# A nanobody against a BolA-like protein

The starting design is a 123-residue nanobody modelled against the strands and C-terminal tail of a BolA-like protein from Saccharomycetaceae. Every structure and binding outcome here is computed; none is measured.

Target: MPSEQSIEQKIKSELPQVYNVIVTDISAGCGQSFDVVVVSNEFESKNKLQRSRLINKILKEDIAQIHAFSCKCYTEAEWSKIVI

Starting design: DVQLVESGGGLVQPGGSLRLSCAASGFTLSRYNMGWFRQAPGKEREFIGAILRSNGSVFYAVSEWGRFTISRDNSKNTLYLQMNSLRPEDTAVYYCAASEAPILDSLSDVDYWGQGTLVTVSS

Here is the predicted structure of the unmutated complex.
Amino acid sequence: MPSEQSIEQKIKSELPQVYNVIVTDISAGCGQSFDVVVVSNEFESKNKLQRSRLINKILKEDIAQIHAFSCKCYTEAEWSKIVI
Amino acid sequence: DVQLVESGGGLVQPGGSLRLSCAASGFTLSRYNMGWFRQAPGKEREFIGAILRSNGSVFYAVSEWGRFTISRDNSKNTLYLQMNSLRPEDTAVYYCAASEAPILDSLSDVDYWGQGTLVTVSS
Repeated sequence: MPSEQSIEQKIKSELPQVYNVIVTDISAGCGQSFDVVVVSNEFESKNKLQRSRLINKILKEDIAQIHAFSCKCYTEAEWSKIVI
Repeated sequence: DVQLVESGGGLVQPGGSLRLSCAASGFTLSRYNMGWFRQAPGKEREFIGAILRSNGSVFYAVSEWGRFTISRDNSKNTLYLQMNSLRPEDTAVYYCAASEAPILDSLSDVDYWGQGTLVTVSS
């Protein structure tokens, strides 16, 4: 079953230059629904659809095992425009 | 059916404060990333900030750092925007927004909009 850690590790393995990966199990730890944020300058050459397709390809098997999956992808410049 | 209704707008003098409310009905507010946008006359609607459904963390557009505070009350199914040190350039229609995207920070993320509440800051 996919977990926050397993999804994070797979993304970092496939995108070793990634700046940040944030994976949240939004099913209260049941491993059925995940929100994923990926920050990488690899996205500078990609539009919104291309970014989503890249992540969906990496996580194809995980997405097939879960109820819901959402991803948002940023470049580092885009990420810097919001403050937590 | 899903509705977001903003309230609390009005006329306020520069340097003043207002608290806006956004009452949600037809859904549980904590199941969505919730946020605030505004649209000044003749300008594009712009992101102010949002609160994450996953852990309640709040984040803001860098341009709004320090003057605005977003909070929610899940027991009242209501989102709030506290605005302090208001300036004439804060005059705008303020919109509540709900999103299933992992982060709500742009117009294209929004699944549901409120109708807006007008804030006028005038000396």

Numbering is sequential along each chain, not by an antibody scheme. In the binder's CDR3, Pro102 and Ile103 lie on the target's strands, Asp105 and Asp109 pair with target Lys72, and Ser108 reaches target Lys48. In CDR2, Arg53 pairs with target Asp35, Ser54 touches target Thr24, and Phe59 meets the tail. Framework residues Tyr60, Val62 and Trp65 also hold that tail.

## Trial 1

Problem: Would F59M/D105K/D109P be predicted to bind more weakly than the start, or more strongly?

Solution: Far more weakly, most likely, and no reliable pose emerges. Both acidic partners of target Lys72 disappear, one becoming a potentially repulsive lysine. The ring against target Ile82 and Ile84 goes too, so blame cannot be assigned.

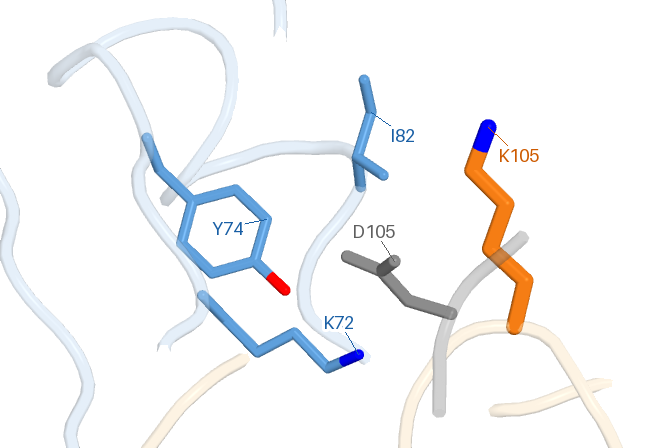
D105K beside target Lys72, Tyr74 and Ile82, with the old side chain gray, the new orange and target residues blue. Only one of the repeated predictions is pictured each time, with dashes for its possible hydrogen bonds; the text counts only contacts that most of the models share.

## Trial 2

Problem: In choosing what to keep, should we expect P102H/I103L/D105I to bind worse than the start?

Solution: Yes, far worse, and its placement is uncertain. Binder Pro102 ordinarily rests on target Asp35 and Ser70 through Lys72, while binder Ile103 meets target Val37, Tyr74 and Trp79. Reshaping both while removing a salt bridge probably spoils CDR3's fit.

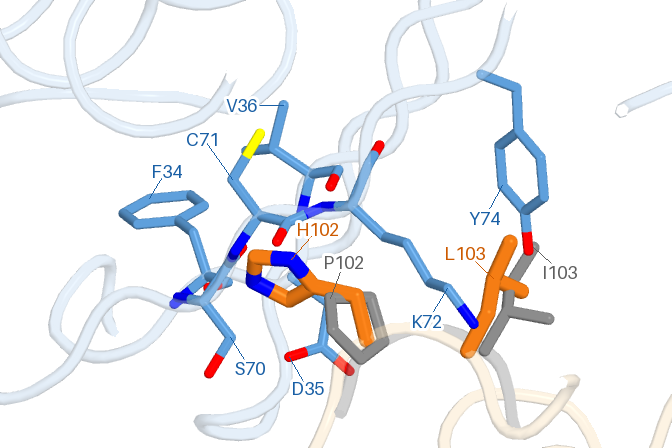
P102H/I103L overlaid on the earlier pose, near target Asp35, Lys72 and Tyr74.

## Trial 3

Problem: Would R53H/P102V/D105Y hurt the binder's modelled grip?

Solution: Yes, predicted binding weakens greatly. The side chains bridging to target Asp35 and Lys72 are replaced along with the rigid proline. Without a trustworthy pose, we cannot say what their successors touch.

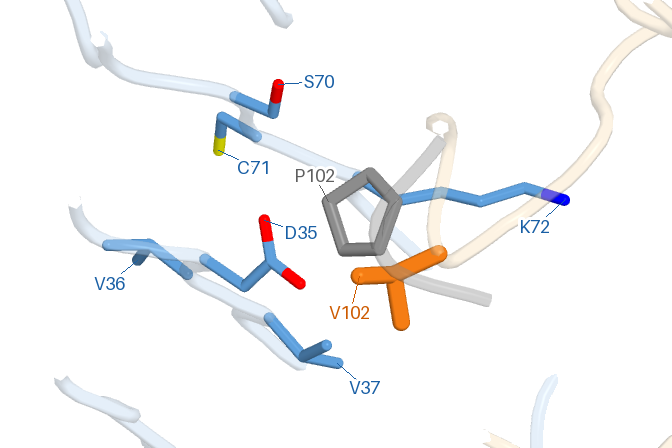
P102V overlaid on the earlier pose, near target Asp35, Ser70 and Cys71.

## Trial 4

Problem: Does D109E undermine what the starting design does well?

Solution: Yes, it is predicted to bind worse, with no dependable pose. Glutamate keeps the charge that pairs with target Lys72 but adds a methylene, suggesting that geometry matters here as well as charge.

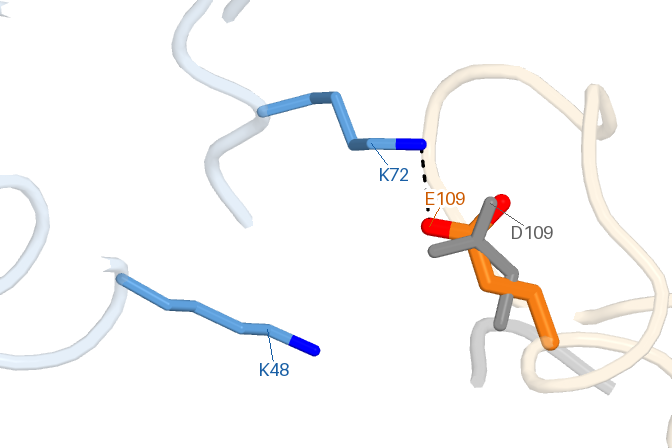
D109E with target Lys48 and Lys72.

## Trial 5

Problem: Is N33Q likely to gain or lose affinity?

Solution: Likely to gain, and N33Q is carried forward. In CDR1, Asn33 has no consistent target contact, whereas the longer glutamine just reaches target Asp35. That polar approach may help, although it is faint and binder Ser54 leaves target Thr24.

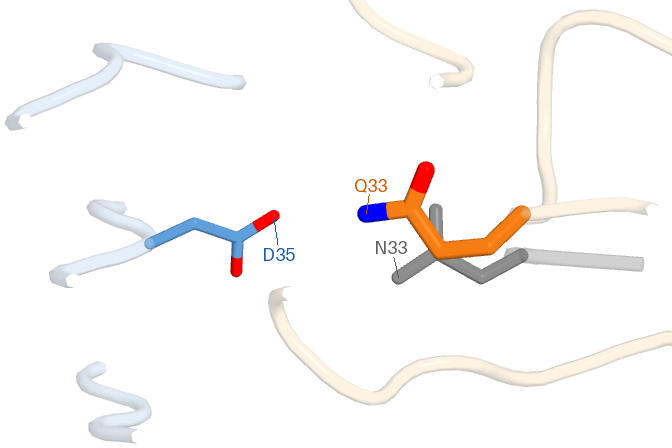
N33Q with target Asp35.

## Trial 6

Problem: Would R53H be expected to bind more weakly than the best design so far, or more strongly?

Solution: Much more weakly, most likely, and the binder cannot be placed with confidence. Histidine is shorter than arginine and mostly neutral, so it probably cannot sustain the salt bridge to target Asp35.

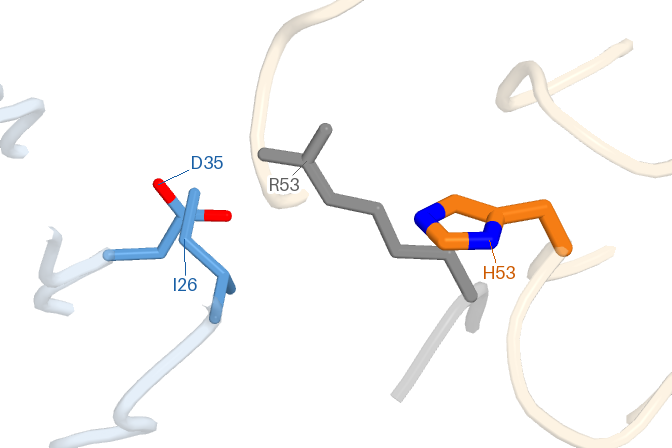
R53H with target Ile26 and Asp35.

## Trial 7

Problem: Should we expect F59V/I103V/D105S to bind worse than the best design so far?

Solution: Yes, far worse. Binder Val59 still meets target Ile82 and Ile84, but binder Val103 only grazes the strands. Binder Ser105 hydrogen-bonds to target Tyr74 and touches Ile82, yet forms no salt bridge. Added packing elsewhere, on target Thr24 and Val36, apparently cannot compensate.

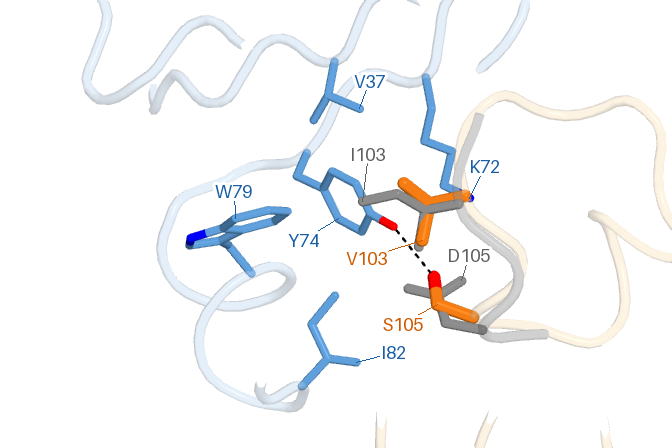
I103V/D105S with target Val37, Lys72, Tyr74 and Trp79.

## Trial 8

Problem: Would V58F/F59L/S106E hurt the predicted grip?

Solution: No, the predicted grip improves, and all three replacements are kept. Binder Ser106 only brushes target Lys72, whereas glutamate bridges to both Lys48 and Lys72. In CDR2, Leu59 preserves the tail packing and position 58 stays peripheral; Ser54 regains target Thr24. The new salt bridges are a plausible cause, though no variant isolates them.

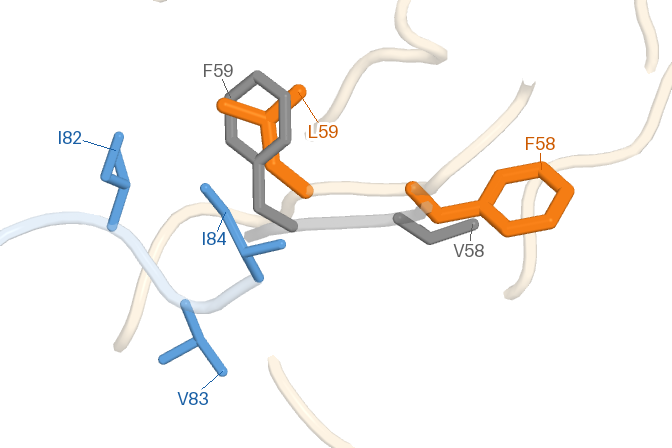
V58F/F59L with target Ile82, Val83 and Ile84.

## Trial 9

Problem: Does D105F undermine the best design so far?

Solution: Yes, predicted binding suffers badly. The ring lies against target Tyr74, Trp79 and Ile82, but gives up aspartate's salt bridge and hydrogen bond. Target Lys72 also loses its bonds to binder Ile103 and Glu106, though Ile103 now packs against it. Hydrophobic contact seems a poor substitute for this polar network.

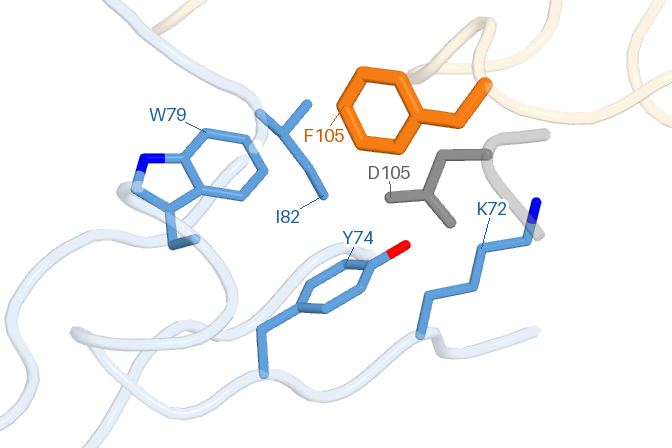
D105F with target Lys72, Tyr74, Trp79 and Ile82.

## Trial 10

Problem: Is S54T/I103Q/D109S likely to gain or lose affinity?

Solution: Likely to lose a great deal, leaving no credible pose. Glutamine brings an amide to a hydrophobic patch, serine removes a charge facing target Lys72, and threonine adds a branch near target Thr24. Any of these may contribute.

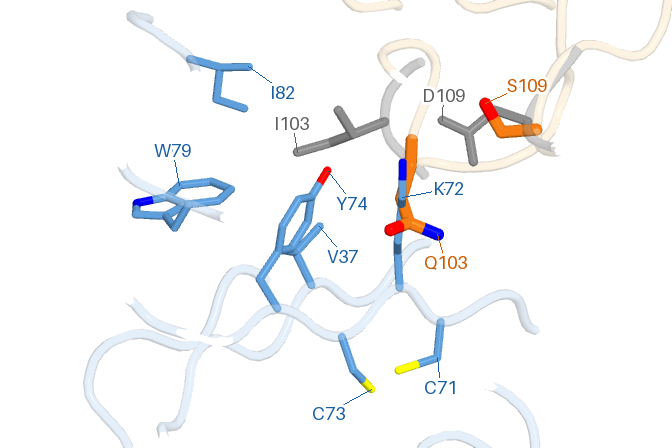
I103Q/D109S overlaid on the earlier pose, near target Val37, Lys72 and Tyr74.

## Trial 11

Problem: Would I103Y make predicted binding weaker or stronger?

Solution: Far weaker, most likely, with the pose unresolved. Isoleucine fits against target Val37, Tyr74 and Trp79; tyrosine's long, hydroxyl-tipped ring probably suits neither the shape nor the chemistry there.

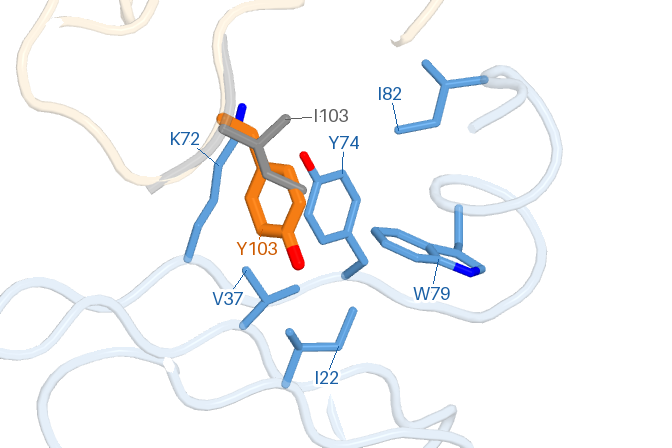
I103Y overlaid on the earlier pose, near target Val37, Tyr74 and Trp79.

## Trial 12

Problem: As we sort the designs, should we expect P102R to bind worse than the best so far?

Solution: Yes, far worse, and no convincing complex results. A compact residue lying against the target's strands becomes long and charged, which may both crowd the surface and loosen CDR3.

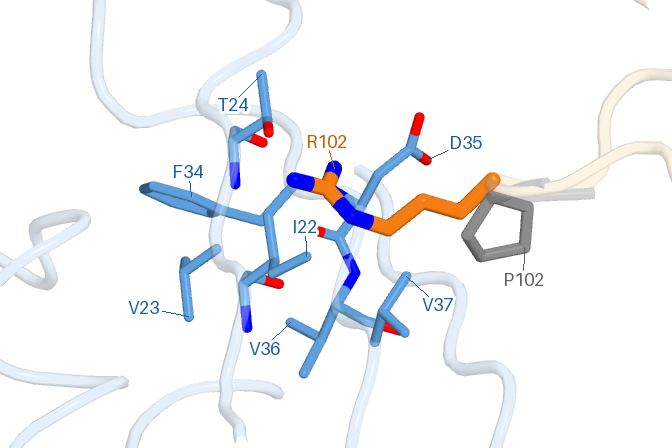
P102R overlaid on the earlier pose, near target Thr24, Asp35 and Val37.

## Trial 13

Problem: Would R53H hurt the modelled grip now that the binder carries V58F/F59L/S106E?

Solution: Yes, predicted binding again falls sharply. Histidine makes no lasting contact where arginine pairs with target Asp35. The extra salt bridges in CDR3 apparently cannot replace this one.

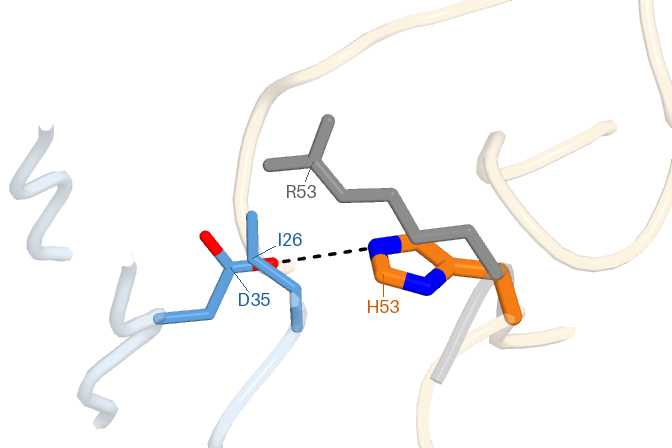
R53H beside target Ile26 and Asp35.

## Trial 14

Problem: Does I103G undermine what the best design so far does well?

Solution: Yes, expected binding drops steeply and the pose becomes doubtful. Glycine has no side chain to cover target Val37, Tyr74 and Trp79, and its flexibility may unsettle the backbone hydrogen bond to target Lys72.

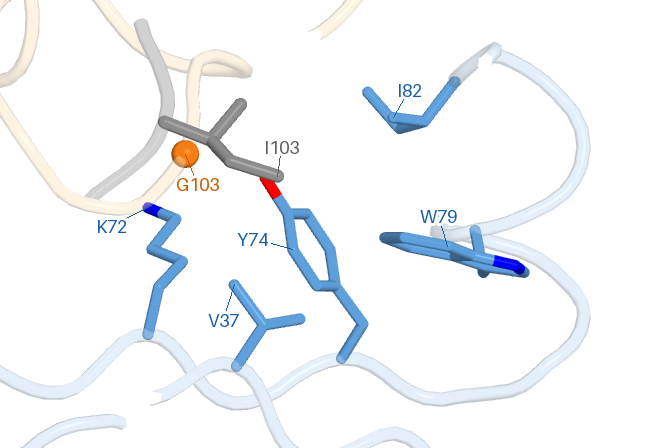
I103G with target Val37, Lys72, Tyr74 and Trp79.

## Trial 15

Problem: Is F58W likely to gain or lose affinity?

Solution: Likely to lose. In CDR2, phenylalanine skims target Val83 and Ile84, and tryptophan only the latter. Meanwhile, binder Val62 loses its backbone hydrogen bond with target Lys81 and its contact with Ile82, so the larger ring may disturb the tail indirectly.

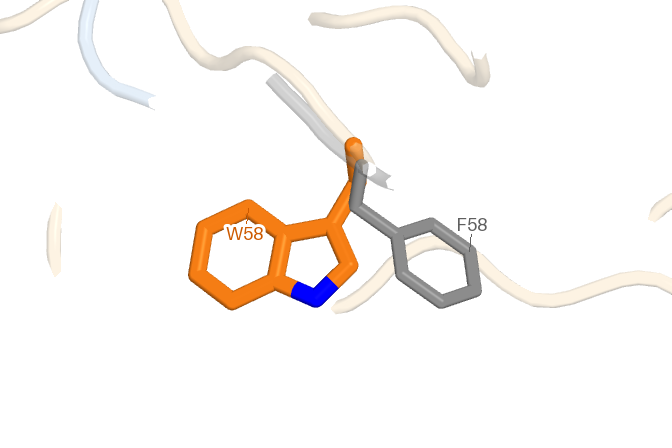
F58W, with no target residue near enough to draw.

## Trial 16

Problem: Would I103F make computed binding weaker or stronger?

Solution: Much weaker, most likely. Phenylalanine retains contact with target Val37, Tyr74 and Trp79 and adds Ile84, but the backbone hydrogen bond to target Lys72 disappears. Accommodating the ring probably displaces the loop.

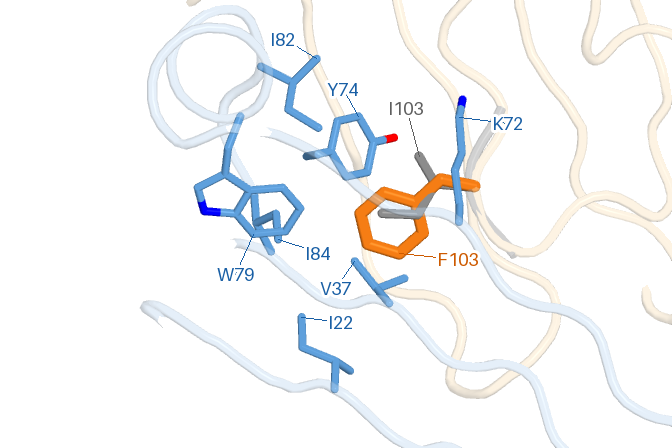
I103F with target Val37, Lys72, Tyr74, Trp79 and Ile84.

## Trial 17

Problem: Should we expect F58T to bind worse than the best design so far?

Solution: No, it is predicted to bind better, and it is kept. Threonine, like phenylalanine, hardly meets the tail. Elsewhere, binder Gln33 gains a hydrogen bond to target Asp35, while binder Ser54 leaves target Thr24. The local contacts do not explain the gain, which may be indirect.

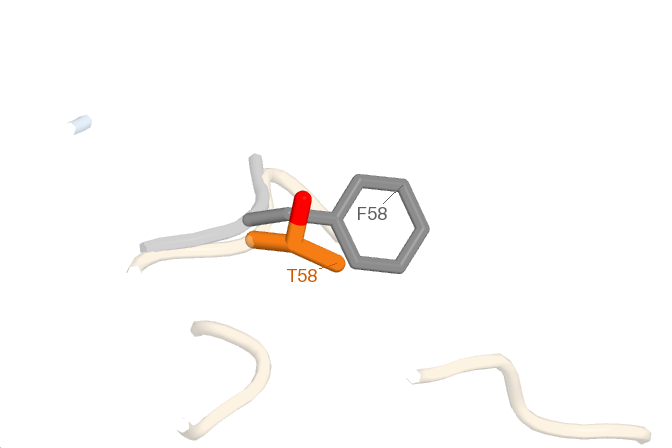
F58T, with no target residue close enough to show.

## Trial 18

Problem: Would S108Y hurt the predicted grip?

Solution: No, binding is expected to hold steady, and the binder keeps Ser108. A hydrogen bond to Lys48, on a target helix, gives way to packing against the same lysine, apparently an even trade.

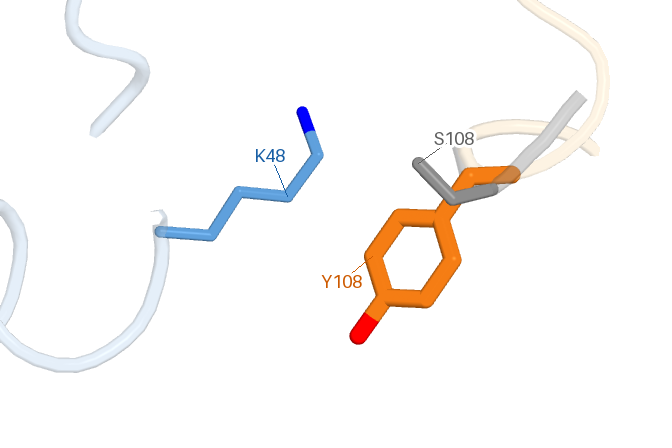
S108Y with target Lys48.

## Trial 19

Problem: Does P102Q undermine the best design so far?

Solution: Yes, predicted binding is far worse, with no settled pose. Flexible, polar glutamine probably cannot reproduce proline's backbone constraint or its close fit against target Asp35 and Ser70 through Lys72.

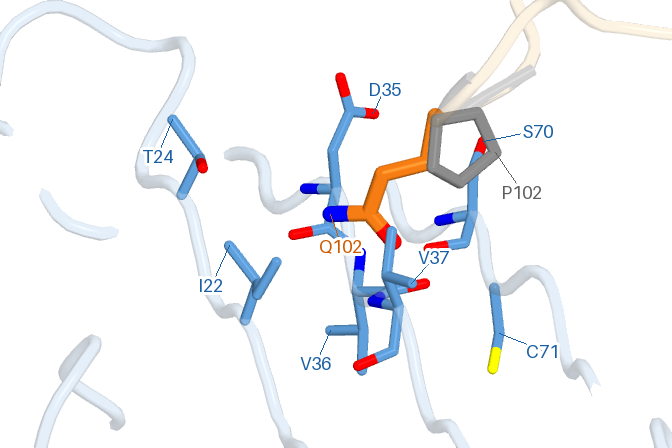
P102Q overlaid on the earlier pose, near target Asp35, Ser70 and Cys71.

## What the predictions favor

The best design overall comes from trial 17. It carries N33Q/V58T/F59L/S106E, has a confidently modelled interface, and is predicted to bind far better than the start.

Its sequence: DVQLVESGGGLVQPGGSLRLSCAASGFTLSRYQMGWFRQAPGKEREFIGAILRSNGSTLYAVSEWGRFTISRDNSKNTLYLQMNSLRPEDTAVYYCAASEAPILDELSDVDYWGQGTLVTVSS

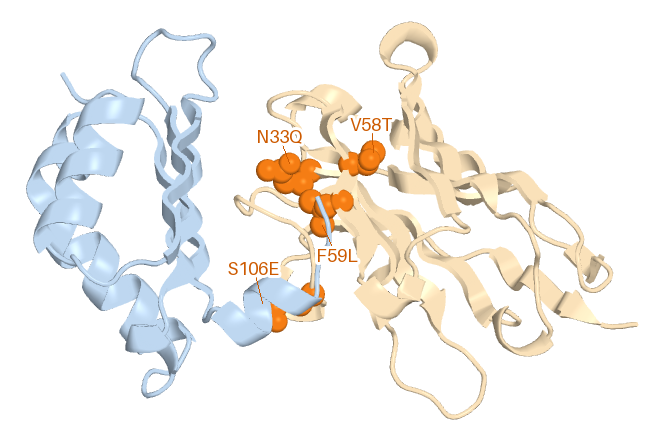
The whole final complex, target pale blue and binder pale orange, with side chains that differ from the start as orange spheres.

The predictions favor a closely fitted CDR3, with rigid Pro102 on the strands and branched Ile103 against target Val37, Tyr74 and Trp79. Around these they favor acids: binder Asp105, Glu106 and Asp109 all pair with target Lys72, and Glu106 also reaches target Lys48. Target Asp35 is best served by the binder's long, positive Arg53 and hydrogen-bonding Gln33.

Along the target's tail, the favored design uses hydrophobic Leu59, Val62 and Trp65, plus backbone hydrogen bonds from Tyr60 and Val62, though those framework positions are never varied. Binder position 58 does better with threonine than with a large ring, and 108 accepts serine or tyrosine.

The predictions argue against replacing binder Arg53 or Pro102, shrinking Ile103 or making it aromatic, lengthening Asp109, or trading Asp105's charge for more hydrophobic contact.